# Shaping a nanobody against a DUF2294 family protein

The target is a DUF2294 family protein from an Actinomycetota bacterium, or possibly one domain of it. The binding site is mostly helical, with nonpolar side chains lying among polar, charged and loop residues.

Target sequence: MPTDQVHLRGGELNAALASAVVGIYRTHLGRGPSSACTLHNDDVVTVVMREVMTNAERSLAISGSGPDVSNMRRLFQDTMETDFRVAVERLTDRKVVAFISGNSVNPDVAVETFILDAAL

Starting nanobody: QVQLQESGGGLVQAGGSLRLSCAASGSISSIIINGWYRQAPGKEREFVAGINKIGRTGYADSVKGRFTISRDNDTVYLQMNSLKPEDTAVYYCAAIVLLPDDDDDDEIYWGQGTQVTVSS

Predicted starting complex, target first:
């Protein structure tokens, strides 16, 4: 069946992408965000997640008055890159040619942006 | 529960080297990130280096190229080369542990700290 896999579009694709990315966060960090949404246009996919901070990150933010959550989040995101690429390529039937992670601690937001080799 | 014990701190002259060790015991199979932090007198605690469960590492800009984090089973190391007086601080190892039950979140555990003093 892989060669005739259903090609999701629009809202169904967005939901599948968000669900995959959230699941990967949960697997690697022990916790997923409280909300996620996916935007895509042409060759760009962005998943925006809110309230992703784990207990460990919260402890660092409180005890350090500290800016170090971003460094930790980056290490987590690095761990997840391969899984993200596999999931996104499978769901979009495209290659990921660039992957960009972004973080904000206050407000608590993470973004995962994928540049594809062709428009959706 | 994870317990962490640092060793290897001491007094060293500028330009010298030290190697810190952090031995972990308890539920170490659940560790997802190991890290080193430091706190100098009158300053906030800051991130120094981290290593995730797949071996990817991250460093603060101030130590890049001089410090190397590594891991061998239950022991994490910080090799510190070309030490500067500005590196004087208490160094703490940390472990972020994935919690096993329905919580699905994580927690951070700290060592007691080891003093590093770099004289000019």
């Amino acid at each position: 069946m892989p060669t005739d896999q259903v090609h999701l579009r629009g809202g169904e694709l967005n939901a599948a992408l968000a669900s995959a990315v959230v699941g990967i966060y949960r697997t690697h960090l022990g916790r997923g965000p409280s909300s996620a949404c996916t935007l895509h246009n042409d060759d760009v996919v962005t998943v925006v997640m809110r309230e992703v901070m784990t207990n460990a990150e919260r402890s660092l933010a409180i005890s350090g008055s500290g800016p170090d959550v971003s460094n930790m989040r980056r290490l987590f995101q690095d761990t997840m890159e391969t899984d993200f690429r596999v999931a996104v390529e499978r769901l979009t039937d495209r290659k990921v040619v660039a992957f960009i992670s972004g973080n904000s601690v206050n407000p608590d937001v993470a973004v995962e942006t994928f540049i594809l080799d062709a428009a959706l | 529960q994870v317990q962490l014990q640092e060793s290897g701190g001491g007094l060293v002259q500028a330009g010298g080297s030290l190697r810190l060790s952090c031995a972990a015991s308890g539920s170490i199979s659940s560790i997802i990130i190991n890290g080193w932090y430091r706190q100098a007198p009158g300053k906030e605690r800051e991130f120094v280096a981290g290593i995730n469960k797949i071996g990817r590492t991250g460093y603060a800009d101030s130590v890049k190229g001089r410090f190397t984090i590594s891991r061998d089973n239950d022991t994490v190391y910080l090799q510190m080369n070309s030490l500067k007086p500005e590196d004087t601080a208490v160094y703490y190892c940390a472990a972020i542990v994935l919690l096993p039950d329905d919580d699905d979140d994580d927690e951070i555990y700290w060592g007691q700290g080891t003093q590093v003093t770099v004289s000019s």

Every structure and binding outcome here comes from computer prediction, and none from measurement. Numbering runs sequentially along each chain, without an antibody scheme. Each round makes replacements in the best nanobody so far, called the parent sequence.

## The CDR2 and CDR3 surfaces

Binder Gly58, in CDR2, only grazes target Leu75. Should we expect Gly58Arg to boost binding? Yes, a boost is predicted, and the parent sequence takes it up. The arginine rests against target Arg74 and Leu75 and forms a salt bridge with Asp78. That added reach and charge pairing probably outweigh the nearby like charge of Arg74.

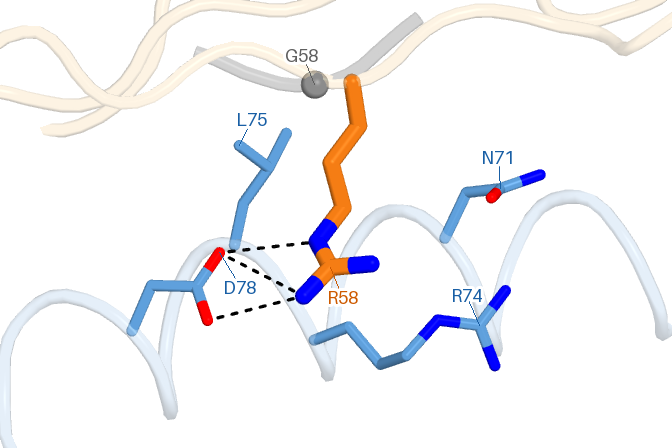
Gly58Arg beside target Asn71, Arg74, Leu75 and Asp78, with the old side chain gray, the new one orange and the target blue. These views use one predicted model apiece and draw its polar contacts as dashes; the text follows the consensus of the predictions, so the two can differ.

Binder Arg56 pairs with target Asp78, while in CDR3, Asp104 meets target Gly30 and Arg31, and Ile108 lies against target Ala56 and Leu60. Does binding survive Arg56Glu, Asp104His and Ile108Trp intact? No, it is predicted to weaken sharply, and no reliable bound arrangement emerges. Glutamate could repel target Asp78 and tryptophan could crowd its site, but the effects cannot be separated.

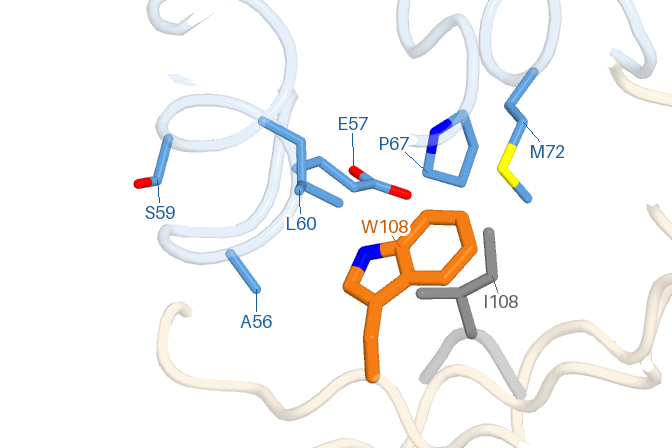
Ile108Trp with target Ala56, Ser59, Leu60 and Met72.

Binder Ile51 brushes target Leu75, Asn52 hydrogen-bonds to that residue's backbone and touches Thr79, and Ile108 covers target Ala56 and Leu60. Will Ile51Leu, Asn52Lys and Ile108Lys let the binder engage more strongly? No, far less strongly in the prediction, which cannot place the binder with confidence. Either lysine might be putting charge where a neutral side chain fits better.

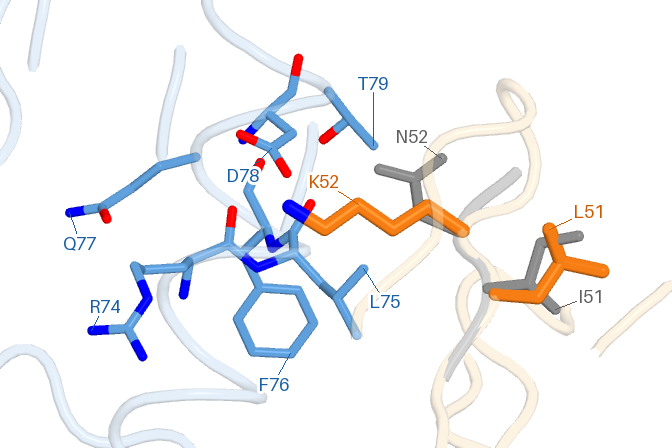
Asn52Lys and Ile51Leu, overlaid on the parent's pose, near target Leu75, Phe76 and Thr79.

Binder Asp105 and Asp106 make hydrogen bonds along target Thr54 to Ala56, while Ile51 sits at the fringe of target Leu75. Is a boost likely from Ile51Tyr, Asp105Trp and Asp106Gly? No, expect a decline. Tyr51 stays peripheral and Trp105 leans on target Arg31 and Thr54. Trp105 and Gly106 hydrogen-bond only through their backbones, so the loss of polar side chains may be the cost.

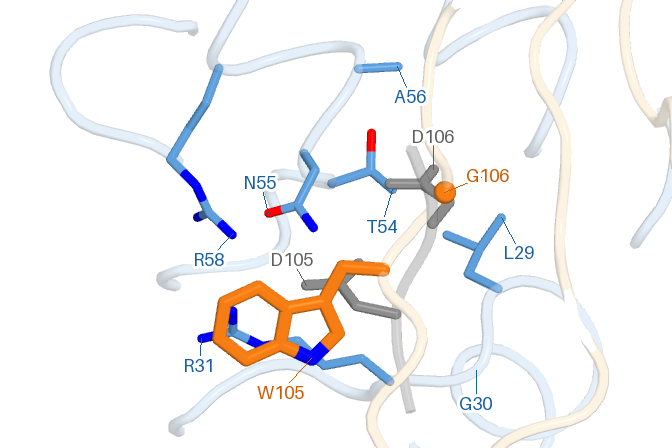
Asp105Trp and Asp106Gly near target Arg31, Thr54, Asn55 and Ala56.

Binder Ile96, in CDR3, nestles against target Ala56, Met72 and Phe76. Does binding come through Ile96Met intact? No, the model shows a steep drop. Methionine loses target Met72, and binder Asp105 loses some of its hold on target Arg31 and Asn55. A compact, branched side chain seems to suit this spot better than a long, flexible one.

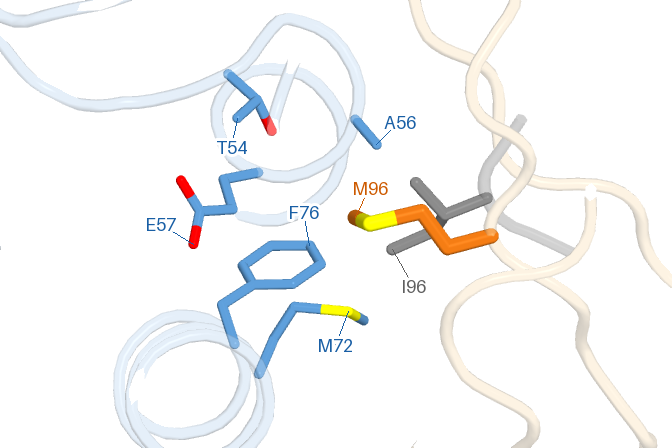
Ile96Met among target Ala56, Met72 and Phe76.

Binder Arg56 and Arg58 both pair with target Asp78, and Asp106 bonds to target Thr54, Asn55 and Ala56. Will Arg56Lys, Arg58Ala and Asp106Thr strengthen engagement? No, predicted binding is about as strong, and the parent sequence stays. The salt bridges to Asp78 vanish, but Thr106 reaches target Leu29 while still bonding to Thr54. Gains and losses may cancel.

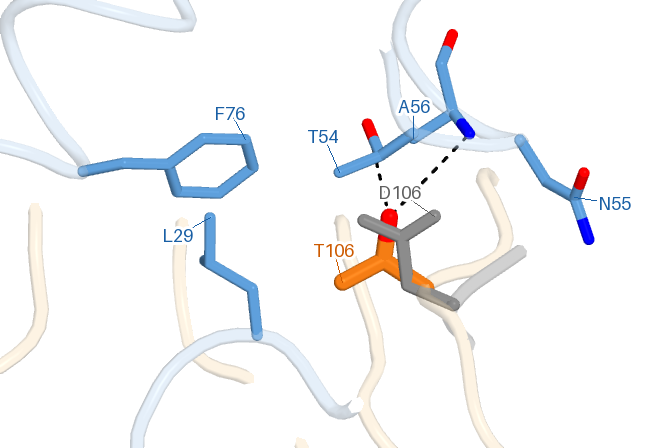
Asp106Thr with target Leu29, Thr54, Asn55 and Ala56.

Binder Arg58 spans target Arg74, Leu75 and Asp78, whereas Leu99 in CDR3 has no lasting contact. Should we expect Arg58Ala and Leu99Ser to boost binding? No, a decline is predicted. Alanine retains only target Leu75, and serine makes no steady contact. The missing salt bridge is a plausible cause, this time without Thr106 to offset it, though Ser99 could affect the loop.

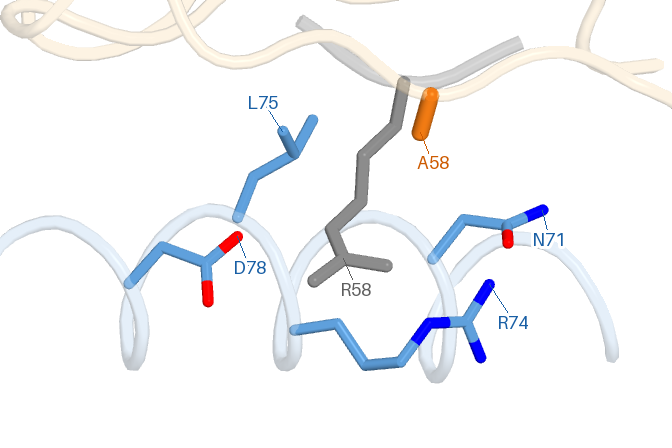
Arg58Ala facing target Arg74, Leu75 and Asp78.

Binder Arg56 and Arg58 share target Asp78, and Ile96 touches target Ala56, Met72 and Phe76. Does binding survive Arg56Lys, Arg58Asn and Ile96Val? Yes, it is predicted to remain intact, without a gain that would change the parent sequence. Asn58 hydrogen-bonds to target Asn71 and Arg74, perhaps compensating for the lost salt bridges. Valine, branched like isoleucine, keeps the same partners.

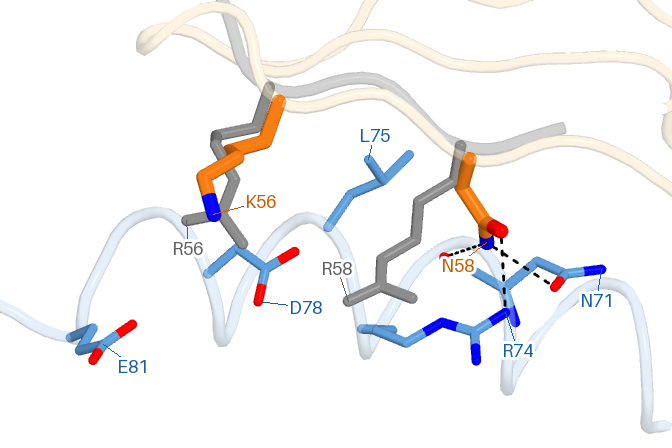
Arg58Asn and Arg56Lys near target Asn71, Arg74, Leu75 and Asp78.

## The far end of CDR3 and its surroundings

Binder Asp106 bonds along target Thr54 to Ala56, and Ile108 contacts target Ala56 and Leu60. Will Asp106Thr and Ile108Leu let the binder engage more strongly? Yes, more strongly by prediction, and both join the parent sequence. Thr106 keeps bonds to target Thr54 and Ala56 and adds Leu29, while Leu108 extends to target Ser59. Threonine's hydroxyl and methyl plausibly suit this partly polar, partly oily patch, though the gain belongs to the pair.

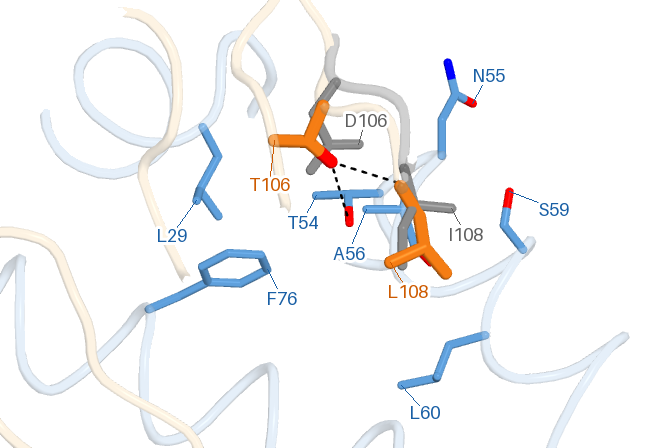
Asp106Thr and Ile108Leu against target Leu29, Thr54, Ala56, Ser59 and Leu60.

Binder Leu99 has no regular partner, and Glu107 skims target Asn55 and Ala56. Should Leu99Glu and Glu107Tyr boost binding? No, expect no change, so neither is kept. Tyrosine settles against target Asn55 and Glu99 stays clear of the interface. The added contact brings no evident benefit in this pairing.

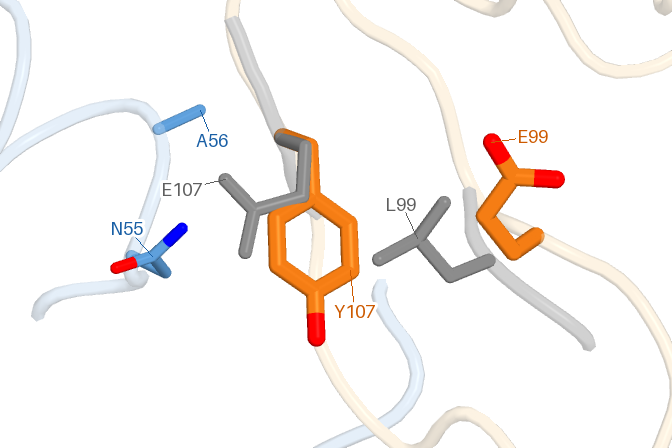
Glu107Tyr and Leu99Glu with target Asn55 and Ala56.

Binder Arg58 pairs with target Asp78, Asp104 hovers by target Gly30, and Asp105 contacts target Arg31, Thr54 and Asn55 and forms a salt bridge with the target's own Arg58. Does binding survive Arg58Tyr, Asp104Gly and Asp105Tyr intact? No, predicted binding falls a long way. Tyr58 still hydrogen-bonds to target Asp78 and Gly104 remains marginal, but Tyr105 hardly reaches the target, and binder Thr106 loses its bond to target Thr54. Removing Asp105 may have unseated the loop, though it is not tested alone.

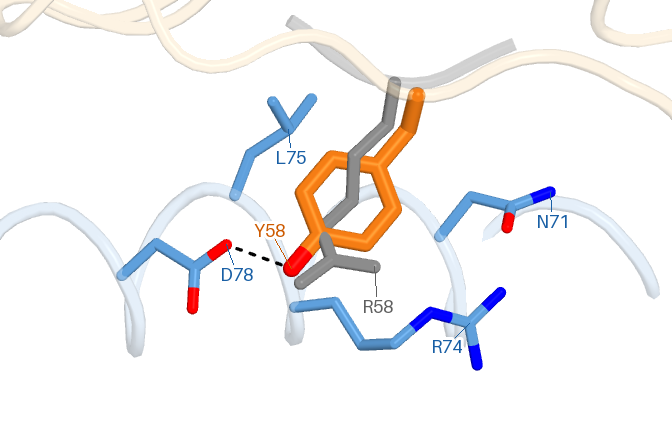
Arg58Tyr beside target Arg74, Leu75 and Asp78.

Binder Asp104 lightly touches target Leu29 to Arg31, and Leu108 rests on target Ala56, Ser59 and Leu60. Will Asp104Asn and Leu108Ile tighten engagement? No, modelled binding is about as strong, and both are set aside. Asn104 meets target Gly30 and Ile108 gives up target Ser59, apparently minor adjustments.

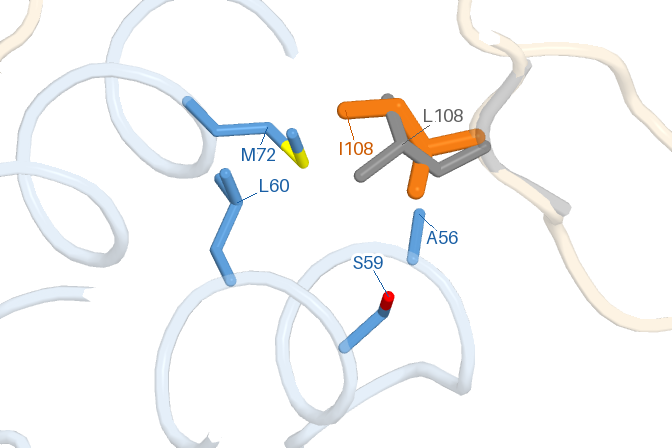
Leu108Ile by target Ala56, Ser59 and Leu60.

## The CDR1 and CDR2 contacts

Binder Arg56 now forms salt bridges with target Asp78 and Glu81. Should we expect a boost from Arg56Lys? No, expect no change, and arginine stays. Lysine still lies against Asp78 but forms no salt bridge. Those particular pairings seem dispensable, at least while the positive charge remains.

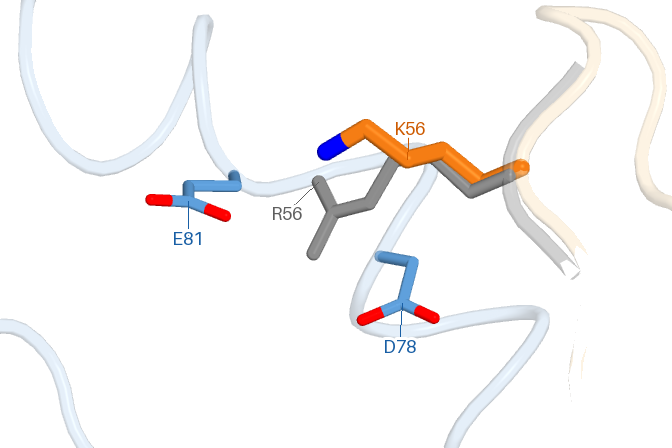
Arg56Lys near target Asp78 and Glu81.

Binder Ile32, in CDR1, touches target Phe76, and Asn52 hydrogen-bonds to target Thr79 and the Leu75 backbone. Does binding survive Ile32Leu and Asn52Asp intact? No, it is predicted to weaken greatly, with no dependable complex to inspect. Aspartate cannot donate a hydrogen bond to a backbone carbonyl as asparagine can, which may matter, but leucine's different shape could also contribute.

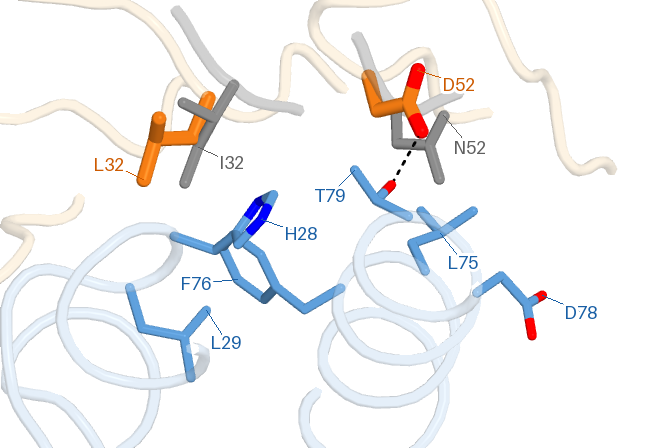
Asn52Asp and Ile32Leu near target Leu75, Phe76 and Thr79.

## The loop edges and CDR3 base

Binder Gly55, in CDR2, has no steady contact, Asp104 skirts target Leu29 to Arg31, and Glu107 grazes target Asn55 and Ala56. Will Gly55Asp, Asp104Pro and Glu107Tyr let the binder engage more strongly? Yes, the prediction is for stronger binding, and all three enter the parent sequence. Pro104 sits on target Gly30 and Tyr107 on target Asn55, while Asp55 finds no partner. Proline may steady the loop, but no replacement can be credited alone, and Tyr107 brought no gain in its earlier pairing.

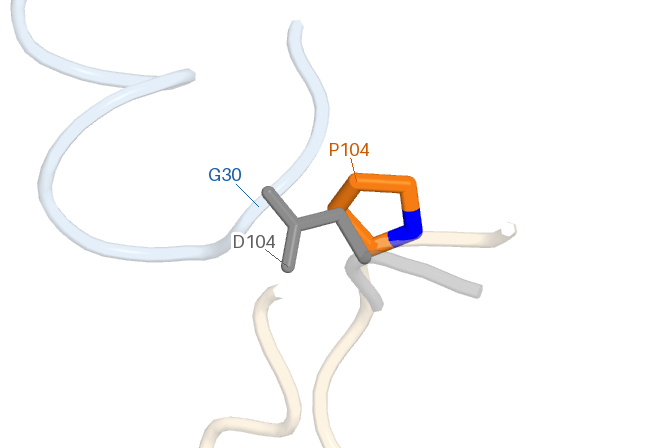
Asp104Pro next to target Gly30.

Binder Asp101, in CDR3, makes no consistent target contact. Should we expect Asp101Gly to boost binding? No, no change is predicted, and aspartate remains. Glycine also stays off the target, so this side chain probably contributes little.

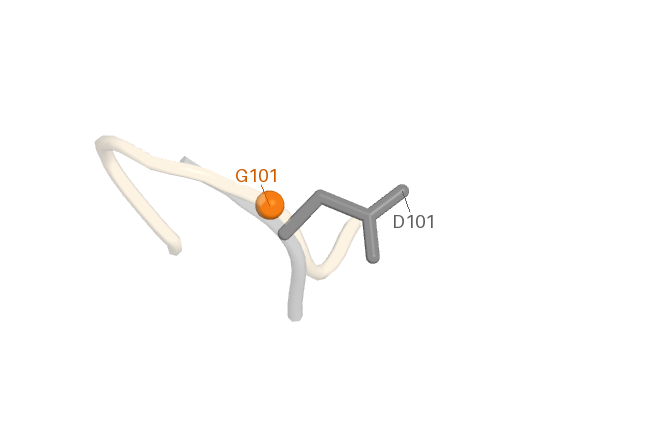
Asp101Gly, with no target residue near enough to draw.

Binder Leu108 covers target Ala56, Ser59 and Leu60. Does binding survive Leu108Val intact? Yes, intact in the model, though with no gain to carry forward. Valine loses Ser59 but keeps Ala56 and Leu60, suggesting that these are the contacts that matter.

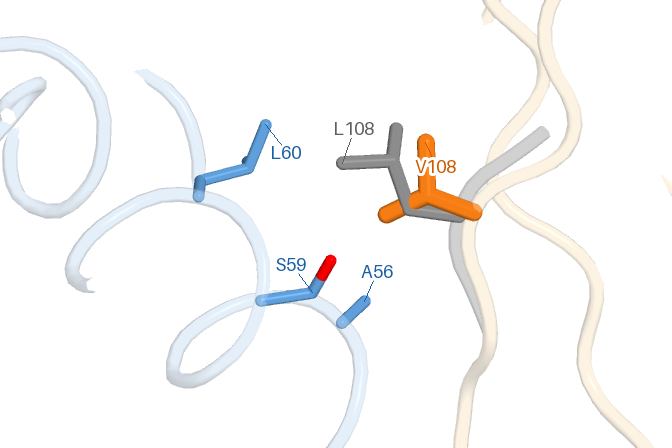
Leu108Val with target Ala56, Ser59 and Leu60.

## The whole interface

The best design carries Gly55Asp, Gly58Arg, Asp104Pro, Asp106Thr, Glu107Tyr and Ile108Leu. It is predicted to bind far better than the starting nanobody, with a confidently modelled interface.

Final nanobody: QVQLQESGGGLVQAGGSLRLSCAASGSISSIIINGWYRQAPGKEREFVAGINKIDRTRYADSVKGRFTISRDNDTVYLQMNSLKPEDTAVYYCAAIVLLPDDDPDTYLYWGQGTQVTVSS

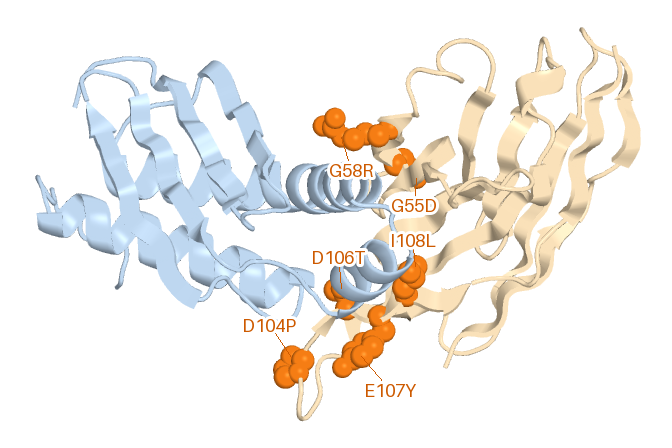
The final complex, with the target pale blue, the binder pale orange and the side chains that differ from the start as orange spheres.

The predictions favor compact nonpolar side chains over target Ala56, Leu60, Met72, Leu75 and Phe76. Binder Ile32, Ile33, Ile96 and Leu108 supply them, helped by framework Tyr37 and Trp110 on target Leu60. Position 96 prefers isoleucine to methionine and appears to tolerate valine, while 108 accepts leucine, isoleucine or valine.

Around that patch, they favor matched polar groups. Binder Arg58 reaches target Asp78, with asparagine a possible alternative, and position 56 takes arginine or lysine. Binder Asn52 bonds to the target helix, while Asp105 and Thr106 hold the region around target Thr54 to Ala56. Binder Pro104 and Tyr107 line the edge, as part of a favorable combination with Asp55.

The clearest replacement to avoid is Ile96Met. The predictions also disfavor designs with a charge at binder position 52, glutamate at 56, an aromatic at 105, or tryptophan or lysine at 108, although each of these warnings comes from replacements made together with others.